Side-chain replacements in a minibinder against Giardia eIF5A

The target was eukaryotic translation initiation factor 5A from Giardia.

Target sequence: MSAAGEPMYPKQAGNLKKGDYIVMKDVFPCKVTEISTSKTGKHGHAKCSITAVDIFTGKKYEDSCPSSHNIMCPNVSRTDYLLINIDDEYAFYFDQNDAEQQVRLPLENEELVADLRAAFEAGDKTIMINIQRAMNTEGIVAFKTETNK

Starting minibinder, 71 residues: SEEGVREFLKRLRNFVKMLKQVDKKMKETIERFESGEISAEEFLSKMSNTFKSIMSSAEKLKNFLESILRQ

Here is the predicted structure of the unmutated complex.
């Protein structure tokens, strides 16, 4: 969990760029994949057309809003942790205080889970799992291995 | 049963893998304390957490072993 404390912060839509994180539908932390701005006559403000994908599920969302509108942006963290065990539903790891924690396996990402299980079953390397956290959601998004000594 | 023994071996291997990671973590923590990087309070807290995890995992393995011995 980030020590920053704030789960999200406001940013003007006109200042968004591809790759920025935004909250879609008030609840989904997403990453902007497309954004365009158009003007709507001399009395209107420029409007932003935004396409973003949920950073956990990959589901696509589209929205539009005035460029001067504040859109909420999630604080996103990614931290590597030492994997210590895995079962059918959870991965178990040591947090930054060496306390045992668990995180639900990203079972919808079958390839990642299969690769992680295979690496753990082989047992010959240290595994660091990368846990992404945003708002009230966490999940393993990658892992890496190191040769044991 | 043979199925029980095979499952016990799997769990035992996983426990050994955990102990290897704990060994690396404990050595790192000792080094950090001896270098002054972490306080005595932080050192003892990390050791307490580590022992709690070891004991919990060992208890689960022991309970499973006892359950197959009763079969």
């Amino acid at each position: 969990m980030s020590a920053a404390g704030e789960p999200m912060y406001p940013k003007q839509a006109g200042n968004l760029k591809k790759g920025d994180y935004i909250v879609m539908k008030d609840v989904f932390p997403c990453k902007v994949t497309e954004i365009s701005t158009s003007k709507t006559g001399k009395h209107g403000h420029a409007k932003c057309s935004i396409t973003a994908v949920d950073i956990f599920t990959g589901k696509k969302y589209e929205d539009s809003c005035p460029s001067s509108h504040n859109i909420m942006c999630p604080n996103v963290s990614r931290t590597d942790y030492l994997l210590i065990n895995i079962d059918d539903e959870y991965a178990f790891y040591f947090d930054q205080n060496d306390a045992e924690q668990q995180v639900r396996l990203p079972l919808e990402n079958e390839e990642l889970v299969a690769d992680l299980r295979a690496a753990f079953e082989a047992g010959d390397k240290t595994i660091m799992i990368n846990i992404q956290r945003a708002m009230n959601t966490e999940g393993i998004v990658a892992f890496k291995t190191e040769t044991n000594k | 049963s043979e199925e029980g023994v095979r499952e016990f071996l799997k769990r035992l291997r996983n426990f050994v893998k955990m102990l290897k990671q704990v060994d690396k973590k404990m050595k790192e923590t000792i080094e950090r304390f001896e270098s002054g990087e972490i306080s005595a309070e932080e050192f003892l807290s990390k050791m307490s957490n580590t022992f709690k995890s070891i004991m919990s995992s060992a208890e689960k393995l022991k309970n499973f072993l006892e359950s197959i011995l009763r079969q």

All structures and binding effects described here were predicted by computer, not measured in a laboratory.

The first mutant carried K46→Y in the binder's second helix, and its predicted affinity fell below that of the reference, meaning the best design so far (here, the starting sequence). K46 had formed a hydrogen bond with the backbone of target Q96. The tyrosine version could not be placed reliably on the target, so the loss of that bond was only a possible explanation.

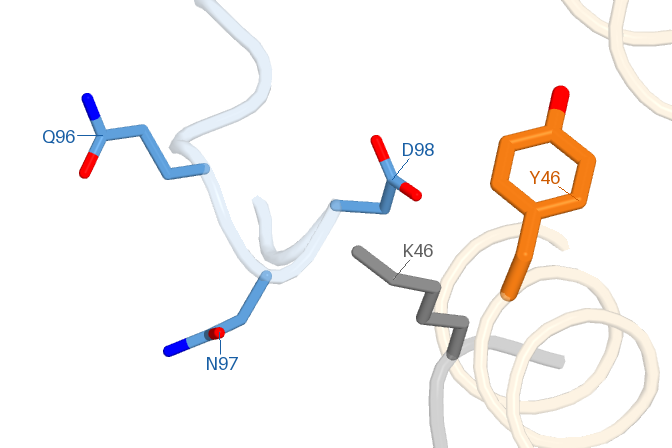
Binder K46→Y beside target Q96, N97 and D98, with the old side chain in gray, the new one in orange and target residues in blue. These views use one predicted model apiece and draw its polar contacts as dashes; only those that persist from model to model count as bonds in the text.

T29→P, in the binder's first helix, brought a decline in computed affinity. T29 had only grazed target D98, yet the mutant had no dependable binding position. Proline lacks the backbone hydrogen that a helix uses to hold itself together, so the damage may have been to the helix itself.

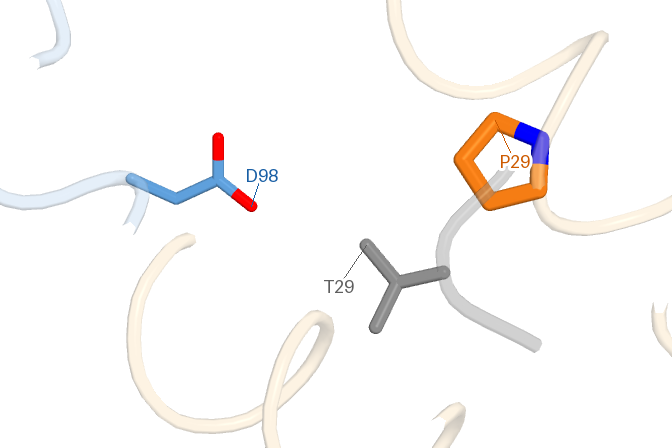
Binder T29→P near target D98.

With Q21→K in the first helix, predicted engagement with the target faded. The glutamine had rested against target L82 and hydrogen-bonded to target T126, while the mutant's placement was uncertain. Glutamine's neutral amide can both donate and accept hydrogen bonds. Lysine is charged and can only donate, which perhaps suited this partly nonpolar spot less well.

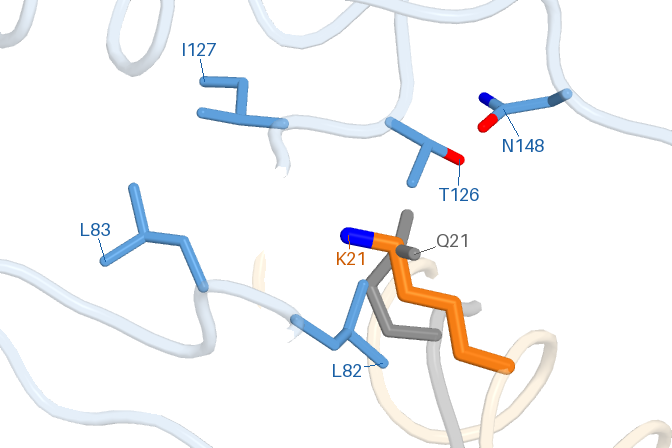
Binder Q21→K among target L82, L83, T126, I127 and N148.

K25→Y, also in the first helix, left predicted binding about as strong as before, and the reference stayed. The lysine had lain against target D98 and formed a salt bridge with it. Tyrosine hydrogen-bonded to D98 instead and leaned on target L82 and F94, so nonpolar contact may have made up for the lost charge pairing. The whole binder also shifted, gaining contacts with target N85 and K125 and giving up some with F120 and G123, which made the trade harder to interpret.

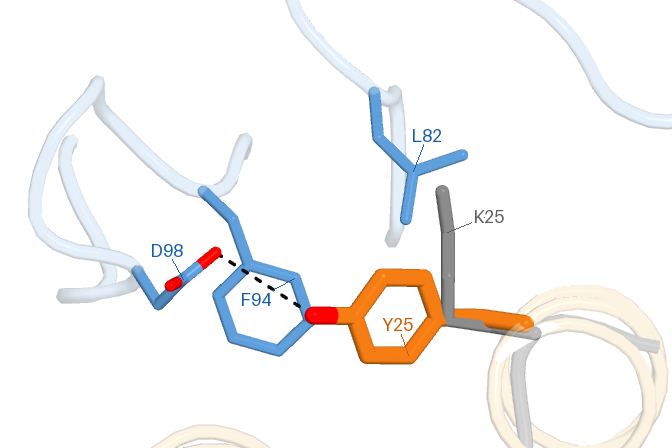
Binder K25→Y with target L82, F94 and D98, the old binder overlaid on the new pose.

Introducing K25→T lowered predicted affinity sharply. No trustworthy arrangement of the complex emerged. Threonine is short, uncharged and branched close to the backbone, so it probably could offer neither lysine's salt bridge to target D98 nor tyrosine's reach to target L82 and F94.

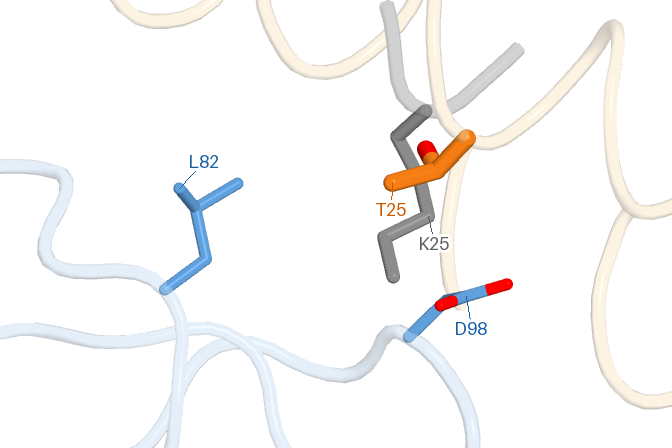
Binder K25→T near target L82 and D98.

For S53→T in the second helix, modelled affinity was essentially unaltered, and serine was kept. Both side chains have a hydroxyl group, and both hydrogen-bonded to target E100 while touching target F94, although threonine no longer packed against E100. With the hydrogen bond preserved, there seemed to be room for an extra methyl group but no reward for it.

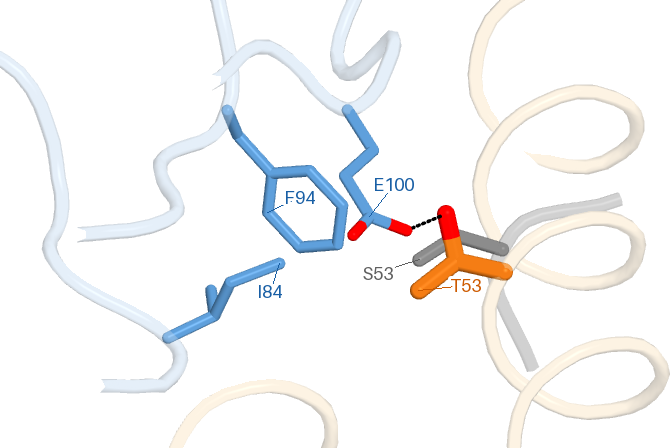
Binder S53→T beside target I84, F94 and E100.

N14→T in the first helix produced no real departure from the reference in predicted affinity and was not carried forward. Asparagine had sat against target F120, whereas threonine only brushed F120 and target N85. Elsewhere, binder Q21 gained contacts while binder K17 and K24 lost hydrogen bonding. Either these changes offset one another or position 14 contributed little.

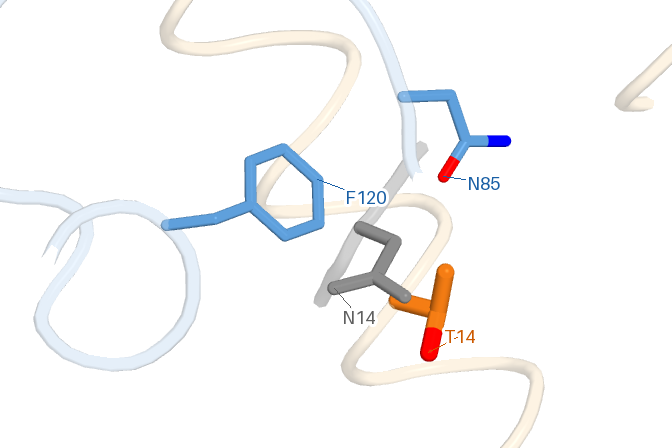
Binder N14→T near target N85 and F120.

The K24→F mutant was predicted to engage the target more strongly, and it became the reference. This first-helix lysine had hydrogen-bonded to target T126, and phenylalanine lay against the same residue instead. Threonine has a methyl group as well as a hydroxyl, so it can partner a nonpolar ring.

The neighbors adjusted too. Binder Q21 gained contact with target I84 and hydrogen bonds to the backbone of target K125 and I127, while binder N14 and K17 lost some contacts around target F120 and G123. The benefit may have come from the ring, from the better seating of Q21, or from both.

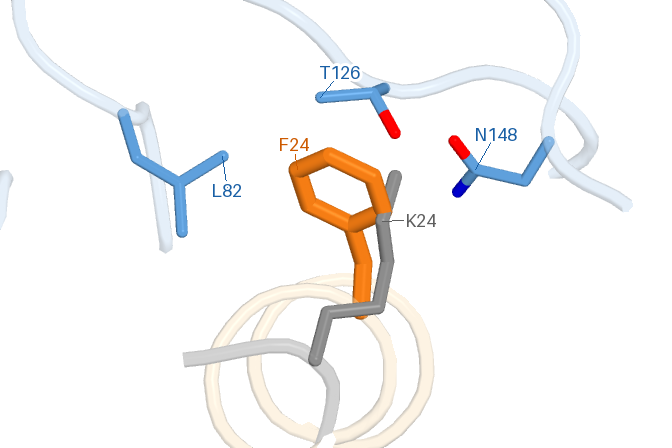
Binder K24→F with target L82, T126 and N148.

F24→L turned the new reference into a weaker predicted binder. Leucine still rested on target T126, so the contacts alone did not explain the drop. Being nonpolar was apparently not enough, and a broad, flat ring may have covered this surface better than a branched side chain.

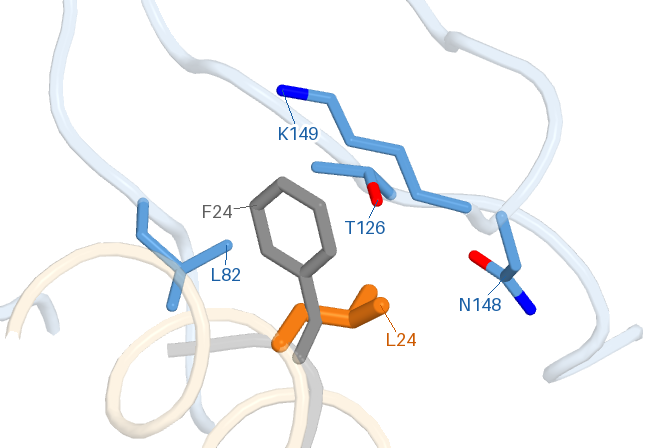
Binder F24→L among target L82, T126, N148 and K149.

Putting T29→H into the binder reduced its computed affinity. Histidine, like threonine, hardly reached target D98. New contacts appeared elsewhere, with binder M18 meeting target N85, binder F24 meeting target K125, and binder K46 forming a salt bridge to D98. These gains did not account for the decline, and threonine stayed.

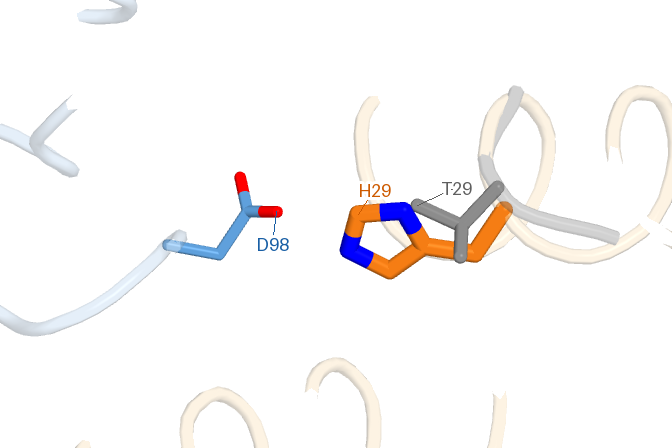
Binder T29→H near target D98.

Predicted affinity was compromised by N49→Y in the second helix. Asparagine had hydrogen-bonded to the backbone of target N97 while nestling against target D98 and A99. Tyrosine kept the packing but lost the bond, plausibly because its hydroxyl sits much farther out than asparagine's amide. A new salt bridge between binder K46 and target D98 did not rescue the mutant.

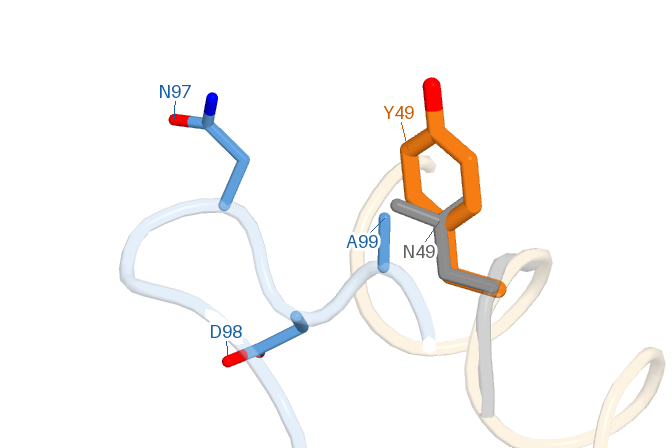
Binder N49→Y beside target N97, D98 and A99.

K17→N in the first helix gave a predicted improvement over the reference and was carried forward with F24. Lysine had touched target F120 and E121, bonding to the backbone of E121 and forming a salt bridge with its side chain. Asparagine gave up the salt bridge but stayed against F120 and hydrogen-bonded to the backbone of both residues. Binder N14 also regained contact with F120, and binder K20 met target G123. A short amide may have fitted these backbone groups more snugly than a long, flexible lysine.

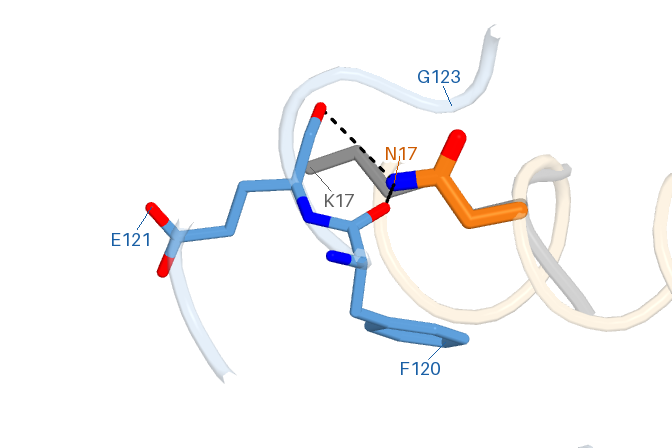
Binder K17→N with target F120, E121 and G123.

When N49→Y was made in the reference containing N17 and F24, modelled engagement weakened. Tyrosine again lay against target D98 and A99 without the hydrogen bond to the backbone of target N97, and added packing between binder S53 and target E100 did not compensate. The same result in both backgrounds suggested a local preference for asparagine.

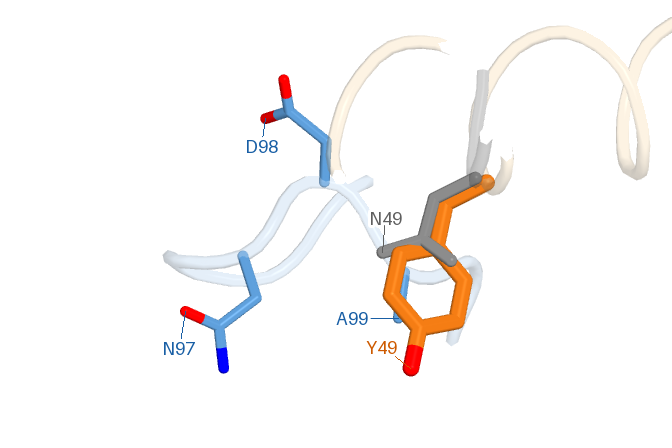
Binder N49→Y with target N97, D98 and A99.

F24→L, repeated in this reference, left a binder expected to hold the target less tightly. Leucine kept the contact with target T126 and also reached target N148. Touching an additional residue evidently did not replace whatever the aromatic ring supplied, and phenylalanine was retained.

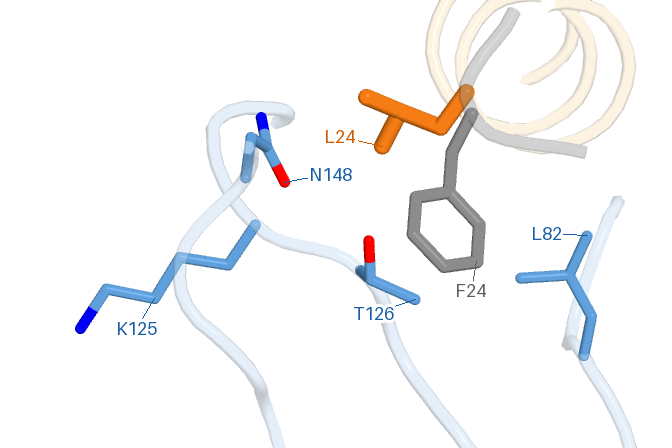
Binder F24→L among target L82, K125, T126 and N148.

Introducing S53→L lowered the binder's predicted affinity. Leucine pressed against target I84, F94 and E100, but could not make serine's hydrogen bond to E100. On the other helix, binder N14 lost contact with target F120, and binder N17 lost its bond to the backbone of target E121. Since threonine had been tolerated earlier, the site appeared to prefer a small side chain with a hydroxyl group.

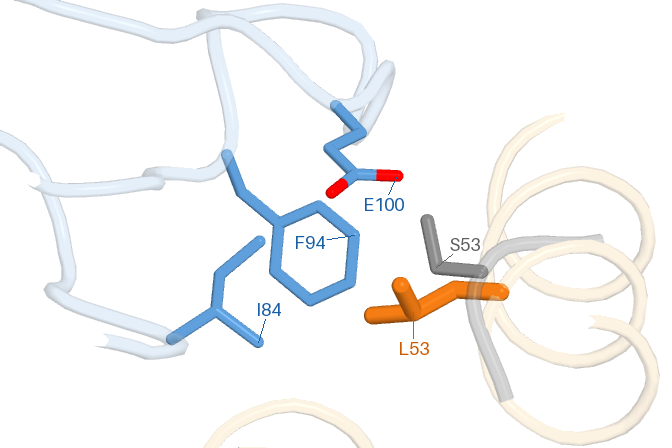
Binder S53→L beside target I84, F94 and E100.

With K25→R, computed affinity improved, and arginine joined N17 and F24 in the reference. By this stage the lysine already touched target L82, F94 and D98 and formed a salt bridge with D98. Arginine did the same, while binder K20 stopped packing against target G123, so the contacts offered no clear reason for the gain. Arginine's flat, charged guanidinium group may have paired better with the aspartate while presenting a broader face to the nonpolar residues.

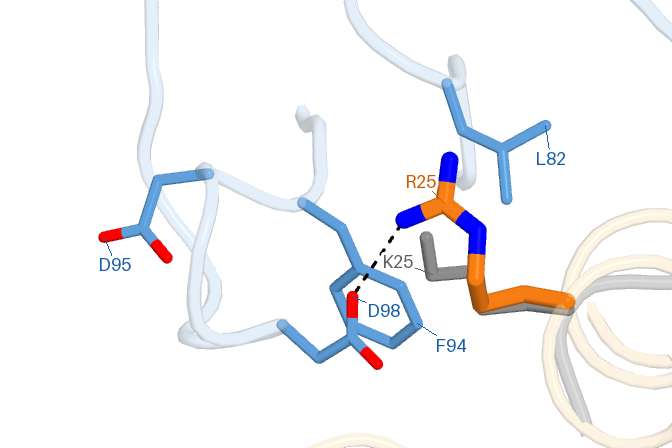
Binder K25→R with target L82, F94, D95 and D98.

The N49→K mutant's predicted hold on the target loosened. Lysine preserved both the hydrogen bond to the backbone of target N97 and the packing against target D98 and A99, and binder K46 gained a salt bridge to D98. The contacts therefore left the decline unexplained. Taken with the tyrosine results, it suggested that the backbone bond was not sufficient and that asparagine's compact size mattered too.

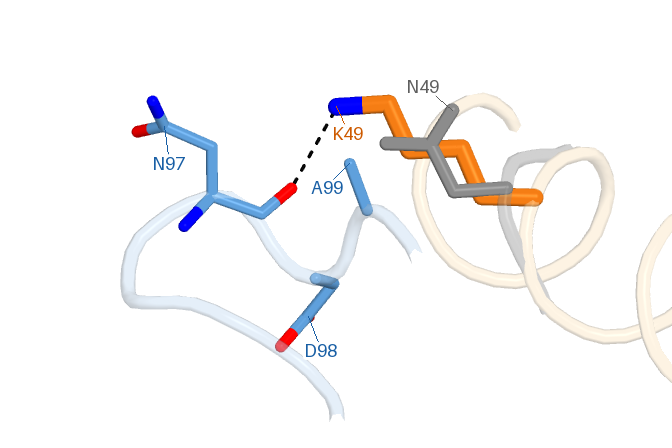
Binder N49→K beside target N97, D98 and A99.

N14→D left a design predicted to bind about equally well, so the reference did not change. Asparagine at this point made only glancing contact with target F120, and the similarly sized aspartate settled more closely against it. As with threonine earlier, altering the chemistry at this position made little difference.

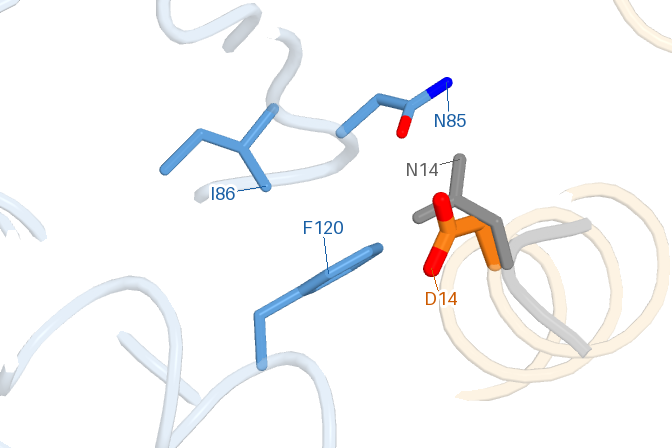
Binder N14→D near target N85, I86 and F120.

The best design overall carried K17→N + K24→F + K25→R, all in the first helix. It ranked far above the starting design in predicted binding, and its interface was modelled with confidence.

Final sequence: SEEGVREFLKRLRNFVNMLKQVDFRMKETIERFESGEISAEEFLSKMSNTFKSIMSSAEKLKNFLESILRQ

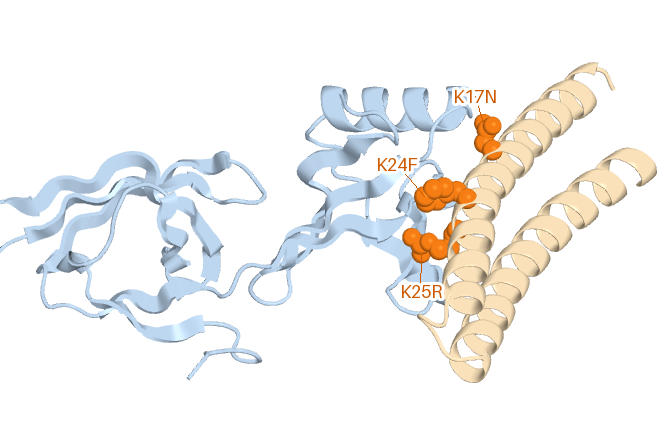
The final complex, with the target in pale blue, the binder in pale orange and the side chains that differ from the start as orange spheres.

Against this target, the predictions favor a binder that covers a nonpolar patch and hydrogen-bonds to the backbone around it. The patch consists of target L82, I84 and F94. In the final model, binder M18 covered I84, while binder V22, T50 and S53 gathered on F94, although positions 18, 22 and 50 were never varied. Binder position 25 did best with arginine, long enough to lie on the patch and charged to pair with target D98. Next door, position 24 did best with an aromatic ring against target T126.

Around that core, the predictions favor neutral amides facing the target's backbone: binder N17 at target F120 and E121, binder Q21 at target K125 and I127, and binder N49 at target N97. They also favor keeping binder K46, which reached the backbone of target Q96, and a small hydroxyl side chain at binder position 53 for target E100. Binder position 14 tolerated both threonine and aspartate.

In the binder, the predictions argue against lysine at 21, leucine at 24 or 53, threonine at 25, proline or histidine at 29, tyrosine at 46, and tyrosine or lysine at 49. They also give little reason to chase extra contacts for their own sake: a salt bridge from binder K46 to target D98 appeared in several mutants predicted to bind more weakly, while K17→N gave up a salt bridge and was predicted to bind better.